Designing a nanobody against L-rhamnose mutarotase

The target is L-rhamnose mutarotase from Phaeobacter sp. HF9A, an enzyme that interconverts the anomers of the sugar rhamnose.

Target sequence: MIQRVGRVIGIKPEGIARYKELHSKPWPEIIERLKERNIQNFSIFLREPENLLFSYWEYTGSDYEADFARNSEDQQSKEWWNITSSLQSPLDSKAKDDWWSPMEQVFFQE

The binder is a 114-residue nanobody, numbered sequentially rather than by an antibody scheme.

Starting design: QVQLVESGGGLVQAGGSLRLSCAASGSDFNIYLMGWYRQAPGKQRELVAAINLNGSAYYADSVKGRFTLSRDNAKNTVYLQMNSLKPEDTAVYYCNVPYGLAYWGQGTQVTVSS

Folding the sequences together gives this model.
Amino acid sequence: MIQRVGRVIGIKPEGIARYKELHSKPWPEIIERLKERNIQNFSIFLREPENLLFSYWEYTGSDYEADFARNSEDQQSKEWWNITSSLQSPLDSKAKDDWWSPMEQVFFQE
Amino acid sequence: QVQLVESGGGLVQAGGSLRLSCAASGSDFNIYLMGWYRQAPGKQRELVAAINLNGSAYYADSVKGRFTLSRDNAKNTVYLQMNSLKPEDTAVYYCNVPYGLAYWGQGTQVTVSS
């Protein structure tokens, strides 16, 4: 069963150009980690001038916590996430709280 | 791999200060993003603050200007300095990695009396 995940986070205005550059030529190791975690159809959309990032992905695995329990151990993954997290700005903590704020799916049509 | 242990909670008067510690053990302290979360009775756990390896920090609006994160990579420790504490800061405080560990520790209780 495919889980469809939508999330939103802010992006620092001064980080937008760097964020776009990183994702225009993503490091091969990052793409491999997404596949290993059973993630497909991963898209990120930027909305200016509100400076929001909206992400969508599909999880196809059977044990989400096991697939994600292993925090990234390779040095390139750690560096990639360290860079991207420095460009992002989490939203108000009143939502269900994590770095990216989760969004409720209200419609899906195959 | 990494195991995170919270400490430094306690009972404090409103306006007072506490410093929480999150000590990491295990093979991989270089986790790119470390967060402090809190959960008050009857409420959902919320992200309070987070800091990355470069020292960039996020603070929830409810704690901005009062709480300060810092990171000592040599000691494998992240600190949350909490100043000007209010009764609404009363909660169990947890450290964790955003989107990382599925396991949450016991946390450290912070109680702010008026």

The site on the target spans helical stretches around Y64 to F68 and K78 to S86, a loop from P90 to W100, and a neighboring strand. Nothing here has been made or tested, so all structures and binding effects are computed. Each variant is built on the best design so far and compared with it.

1. Problem: The binder's Y58, in CDR2, rests against the target's P90 and W99. What does Y58->N do? Solution: Predicted affinity falls, and the variant has no reliable placement on the target. Asparagine is probably too small and polar to replace a ring lying against proline and tryptophan.

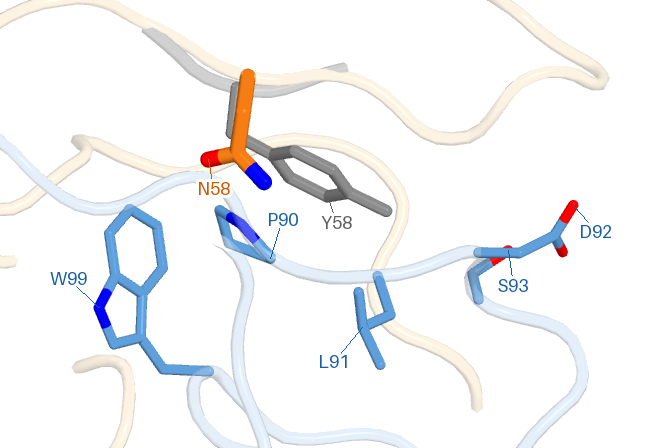
Y58->N near the target's P90 and W99, with the old side chain in gray, the new one in orange and target residues in blue. The close-ups each come from a single predicted structure, whose polar contacts are dashed; the text goes by what most predictions agree on, which may be fewer bonds.

2. Problem: In CDR3, the binder's Y99 lies against the target's W99 and W100. How does Y99->D fare? Solution: Predicted affinity rises sharply, and D99 is carried forward. It forms a salt bridge with the target's R7, hydrogen bonds to D98 and the W100 backbone, and still touches W99. Pairing with arginine likely outweighs the nearby negative charge of D98.

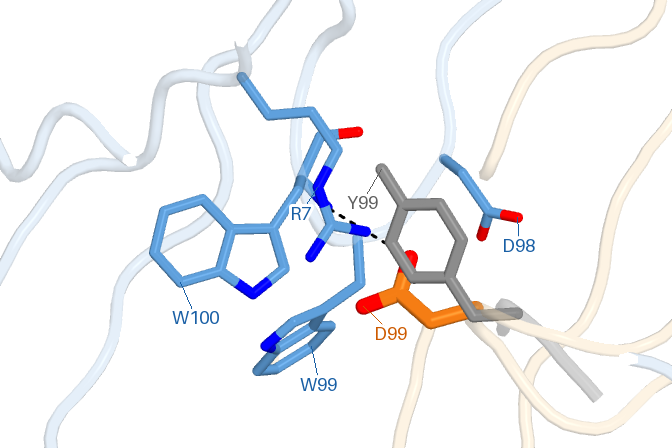
Y99->D with the target's R7, D98, W99 and W100.

3. Problem: Can Y58->E replace the binder's ring against the target's P90 and W99? Solution: The substitution is expected to hurt badly, and the complex becomes uncertain. Glutamate probably puts charge where a broad, largely nonpolar surface is needed.

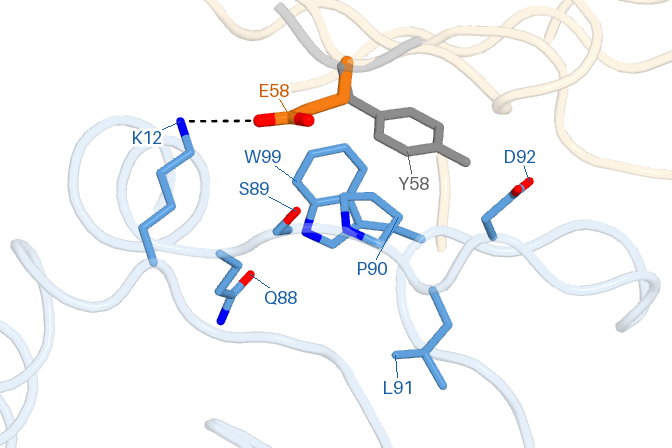
Y58->E near the target's P90, D92 and W99.

4. Problem: The binder's D99 pairs with the target's R7 and bonds to D98 and W100. What follows from D99->H? Solution: Predicted affinity falls. Histidine only leans on W100, and the binder's N52 loses its hydrogen bond to the target's S86. The missing salt bridge is a likely cause.

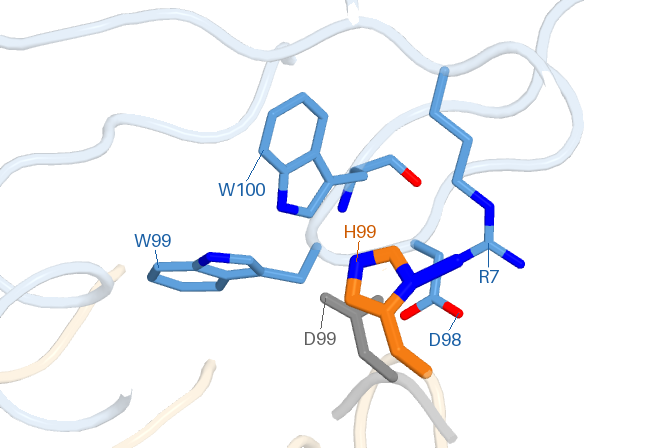
D99->H beside the target's R7, D98 and W100.

5. Problem: The binder's P98 grazes the target's D98 and W99, while its D99 reaches R7. What about P98->H + D99->W? Solution: Predicted affinity drops steeply, with no dependable binding arrangement. The pair removes both a rigid proline and an acid, and either loss could be responsible.

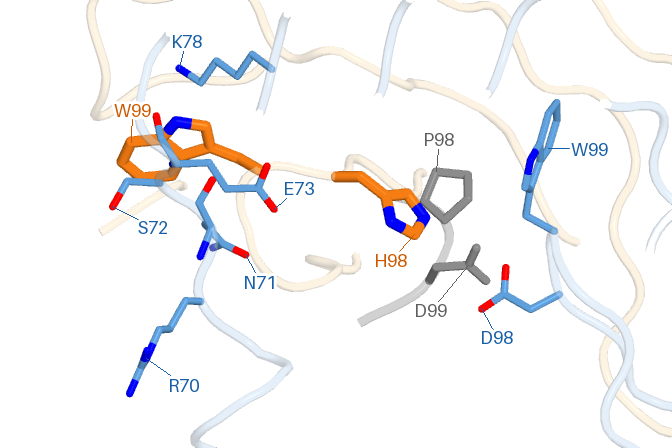
P98->H + D99->W near the target's K78, D98 and W99.

6. Problem: How does Y58->D fare where the binder's tyrosine meets the target's P90 and W99? Solution: It is expected to hurt greatly, leaving the nanobody's position unresolved. Like asparagine and glutamate, aspartate lacks the ring, and the larger setbacks with both acids suggest that negative charge adds a penalty.

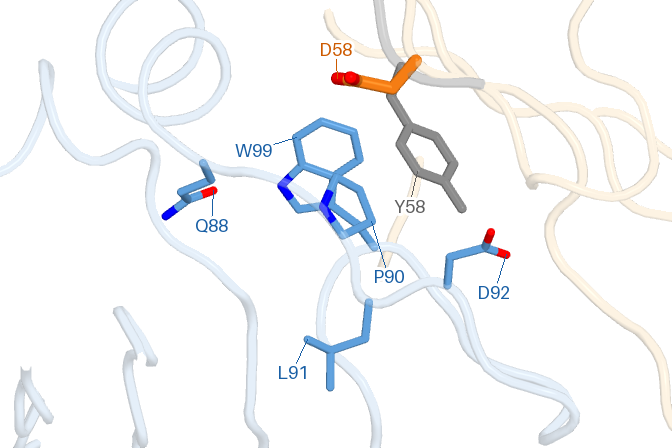
Y58->D near the target's P90, D92 and W99.

7. Problem: The binder's S56, in CDR2, touches the target's S86, and its A102, in CDR3, touches E65. What does S56->N + A102->H bring? Solution: Predicted affinity rises, and both substitutions are kept. N56 adds a hydrogen bond to S86, H102 makes one to the target's D98, and the binder's L101 now meets E65. The added polar contacts may explain the gain, though neither substitution can be credited alone.

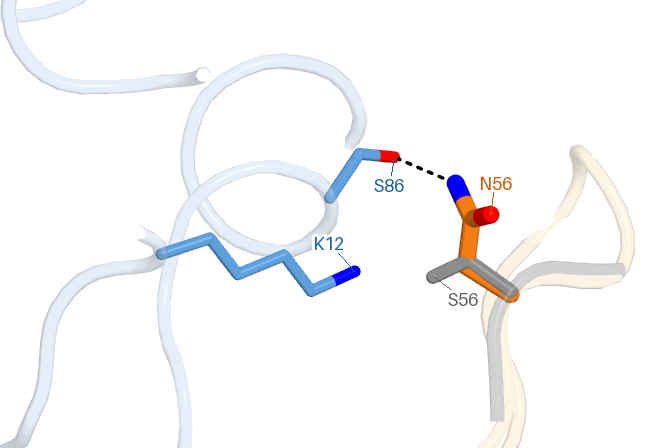
S56->N with the target's K12 and S86.

8. Problem: The binder's L101 nestles against the target's Y64, E65, F68 and A69, and its Y58 against P90 and W99. What happens with Y58->K + L101->W? Solution: A large fall in affinity is predicted, and no convincing complex emerges. Losing Y58 could be enough, so this says little about tryptophan at 101.

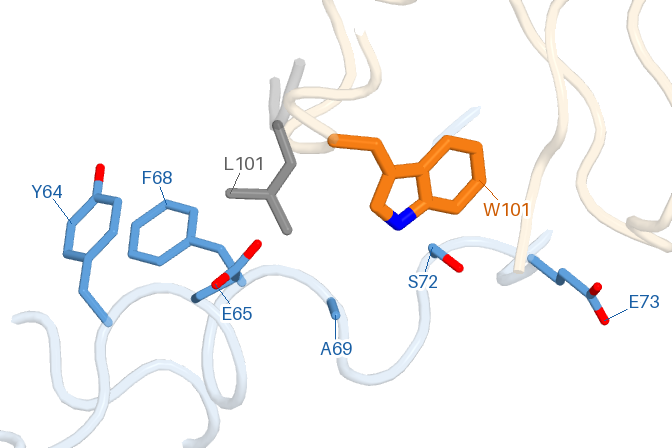
L101->W near the target's Y64, E65, F68 and A69.

9. Problem: In CDR1, the binder's L33 contacts the target's W99. What is the effect of L33->W? Solution: It is expected to hurt severely, and the docking becomes unreliable. The bulky indole probably cannot fit the space that leucine fills.

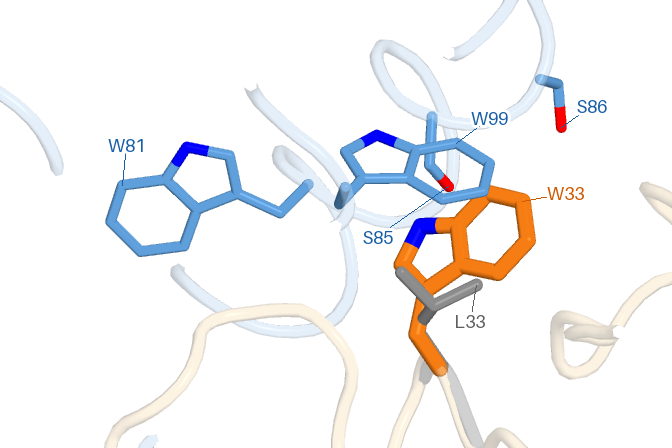
L33->W near the target's W81, S85 and W99.

10. Problem: The binder's Y32, in CDR1, lies against the target's W81 and N82, and its P98 brushes D98 and W99. How does Y32->N + P98->K fare? Solution: Predicted affinity falls sharply. The nanobody sits differently, with N32 bonding to the target's K78 backbone and K98 close to the like-charged R7. The binder's D99 leaves the target's W99 and pairs with K78. Lost aromatic packing and charge repulsion may both contribute.

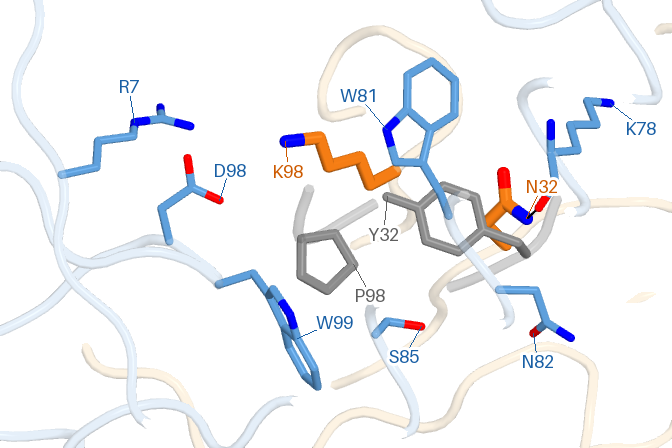
Y32->N + P98->K with the target's R7, K78, W81 and W99.

11. Problem: What does L101->G do to the binder's contact with the target's Y64, E65, F68 and A69? Solution: Predicted affinity falls. Glycine only skims the last three, and the binder's H102 loses its bond to the target's D98, although D99 gains hydrogen bonds. Leucine probably both covers this patch and steadies CDR3.

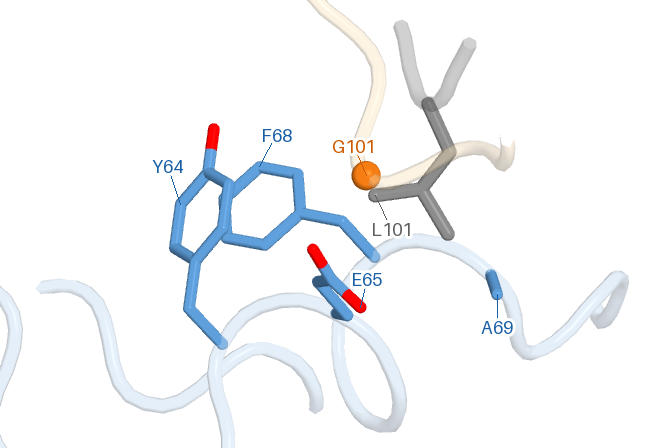
L101->G beside the target's Y64, E65, F68 and A69.

12. Problem: The binder's L33 sits against the target's W99. How does L33->V compare? Solution: Predicted affinity drops a long way. Valine touches the target's W81 instead of W99. With tryptophan also disfavored, this position seems to need leucine's particular reach and shape.

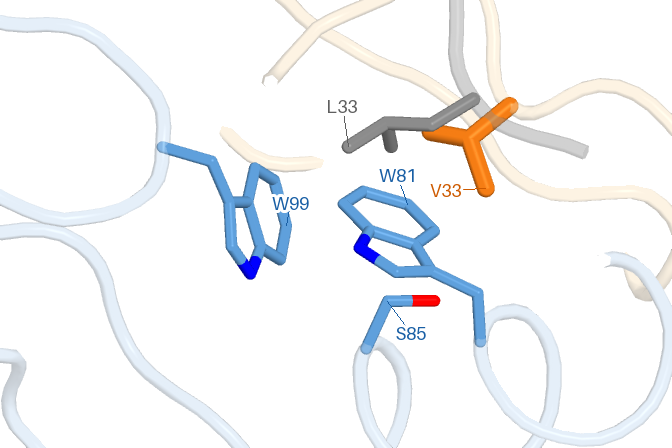
L33->V with the target's W81, S85 and W99.

13. Problem: What comes of Y32->D, where the binder's ring meets the target's W81 and N82? Solution: This is expected to hurt a great deal, and no trustworthy placement is found. A short, charged side chain is likely a poor partner for the face of W81.

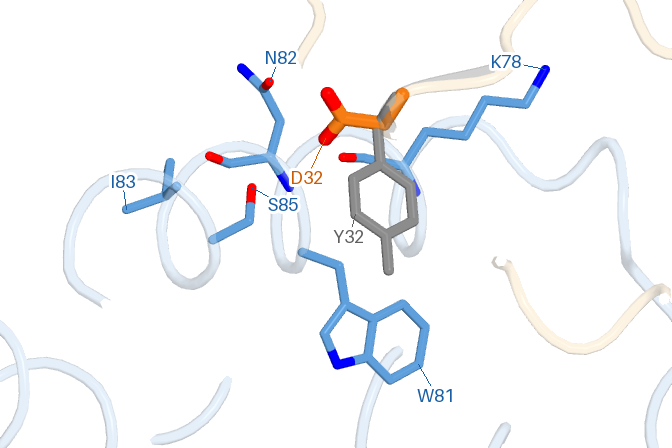
Y32->D near the target's K78, W81 and N82.

14. Problem: In CDR2, the binder's N52 hydrogen bonds to the target's N82, S85 and S86, while Y58 covers P90 and W99. What does N52->F + Y58->R do? Solution: Predicted affinity plunges, and the binding mode is unclear. Phenylalanine cannot make asparagine's side-chain bonds, but losing Y58 could also account for the result.

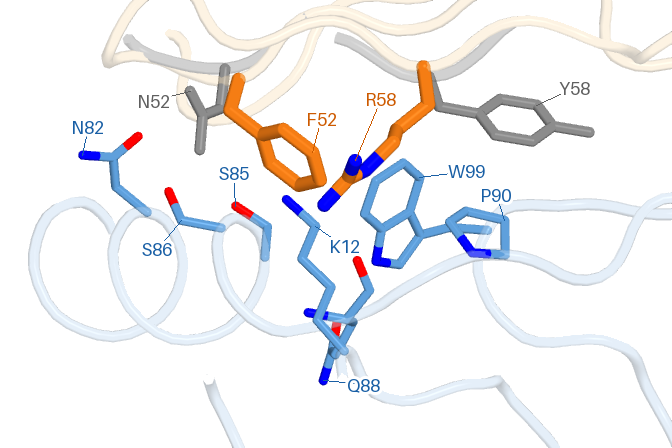
N52->F + Y58->R near the target's N82, S86, P90 and W99.

15. Problem: In the binder's CDR1, G26 has no lasting contact with the target, while Y32 touches W81 and N82. What about G26->S + Y32->N? Solution: Predicted affinity is much lower. S26 also stays clear of the target, and N32 touches W81 and bonds to the K78 backbone. The nanobody moves, losing contacts with the target's E65, D98 and W99. Losing Y32 is the likelier cause, though it is not isolated here.

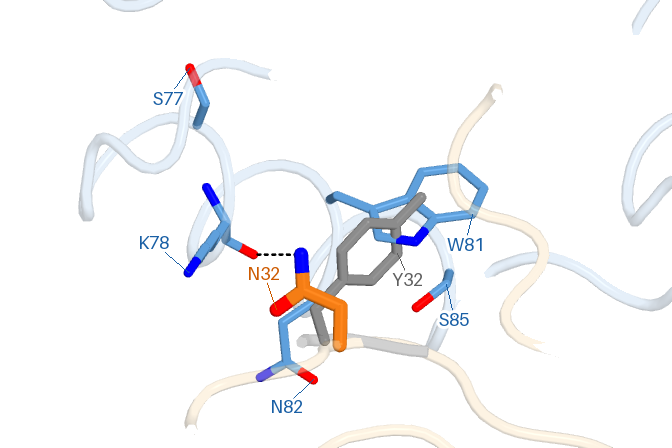
Y32->N with the target's K78, W81 and N82.

16. Problem: In the best design so far, the binder's D99 touches the target's W99, and L101 covers Y64, E65, F68 and A69. How does D99->Y + L101->G fare? Solution: The pair is expected to hurt heavily, and the modelled complex is doubtful. Each residue has been disfavored separately, so their costs may be adding up.

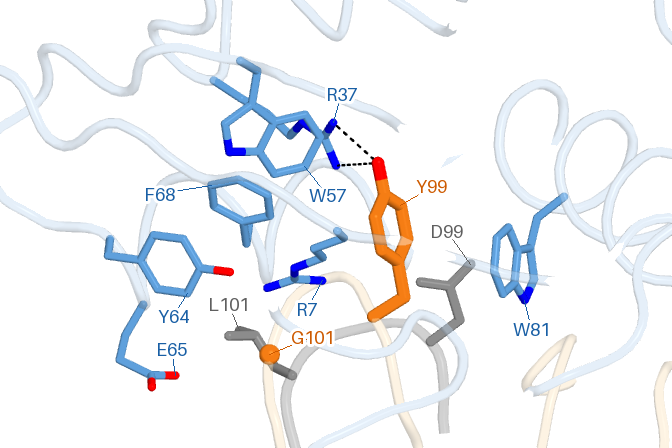
D99->Y + L101->G near the target's R7, Y64, E65 and F68.

17. Problem: The binder's Y32 meets the target's W81 and N82, and its Y58 meets P90 and W99. What follows from Y32->W + Y58->V? Solution: A steep loss of affinity is predicted, with no well-defined docking. Valine likely covers too little at 58, which leaves open whether position 32 could take a larger ring.

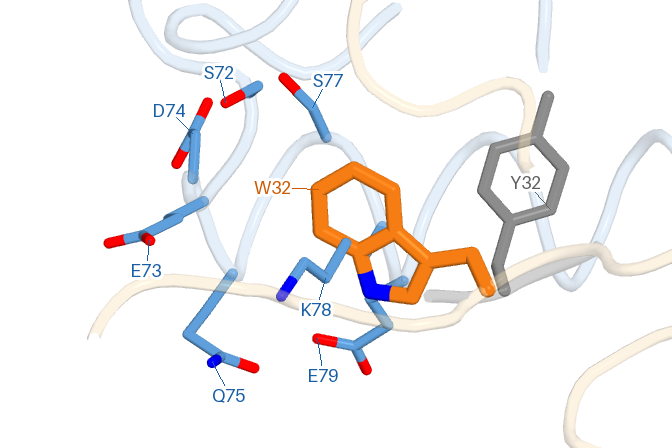
Y32->W near the target's E73, S77 and K78.

18. Problem: The binder's N54, in CDR2, hydrogen bonds to the target's N82. What does N54->S change? Solution: Predicted affinity rises, and S54 is kept. It retains a hydrogen bond to N82 and adds one through its backbone. The smaller side chain may let the loop settle closer to the helix.

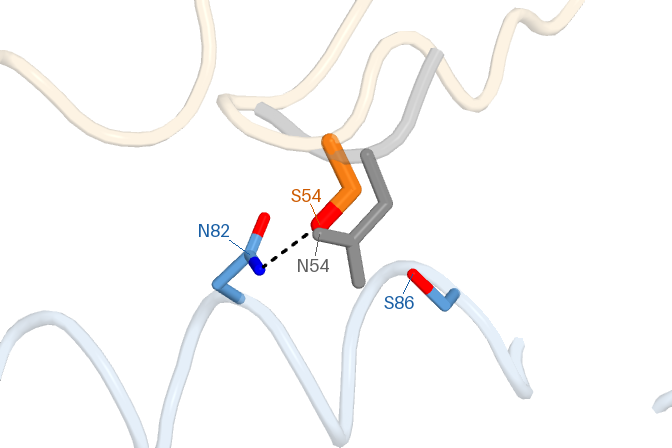
N54->S with the target's N82 and S86.

19. Problem: The binder's N52 bonds to the target's N82, S85 and S86, and L53 touches N82 and bonds to it through the backbone. What happens with N52->Y + L53->P? Solution: Predicted affinity falls sharply, and the nanobody has no credible placement. Tyrosine may crowd the helix, and proline has no backbone NH to donate, but their effects cannot be separated.

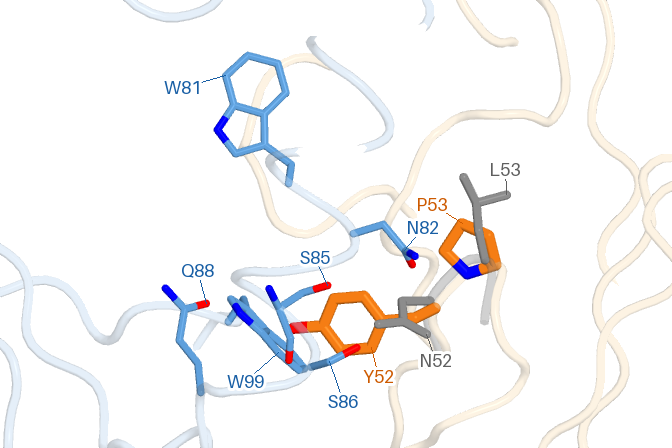
N52->Y + L53->P near the target's N82, S85 and S86.

The best design overall is variant 18, which carries N54->S + S56->N + Y99->D + A102->H. Its predicted affinity is far above that of the starting design, and its interface is modelled with confidence.

Final design: QVQLVESGGGLVQAGGSLRLSCAASGSDFNIYLMGWYRQAPGKQRELVAAINLSGNAYYADSVKGRFTLSRDNAKNTVYLQMNSLKPEDTAVYYCNVPDGLHYWGQGTQVTVSS

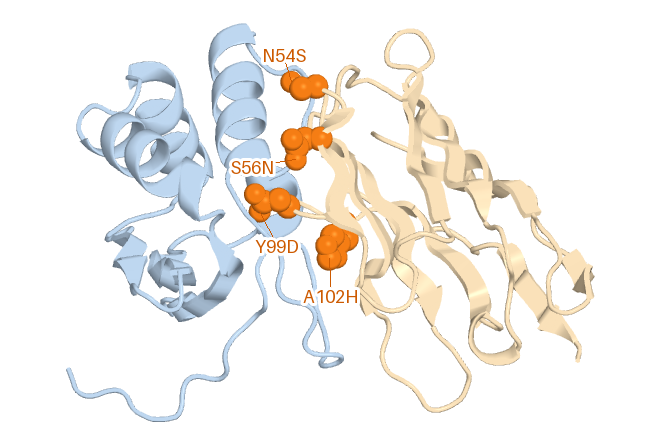
The final complex, with the target in pale blue, the binder in pale orange and side chains that differ from the start as orange spheres.

The predictions favor a binder that surrounds the target's W99 and covers nearby ring-shaped side chains. On the binder, that means tyrosine at 58 against P90 and W99, leucine at 33 against W99, tyrosine at 32 against W81, and leucine at 101 against Y64 and F68. Position 99 is different: there they favor aspartate, within reach of the target's R7, over the ring-bearing residues tried.

Along the target's N82 to S86, the predictions favor compact hydrogen-bonding side chains, with the binder's N52, S54 and N56 supported by the backbone of L53. H102 supplies a bond to the target's D98. The evidence for N52, L53, N56, P98 and H102 comes only from paired substitutions, so their individual worth is less certain.

The changes to avoid, by these predictions, are putting small polar or acidic residues in place of the binder's tyrosines at 32 and 58, enlarging or shortening L33, stripping the side chain from L101, and giving up the acid at 99.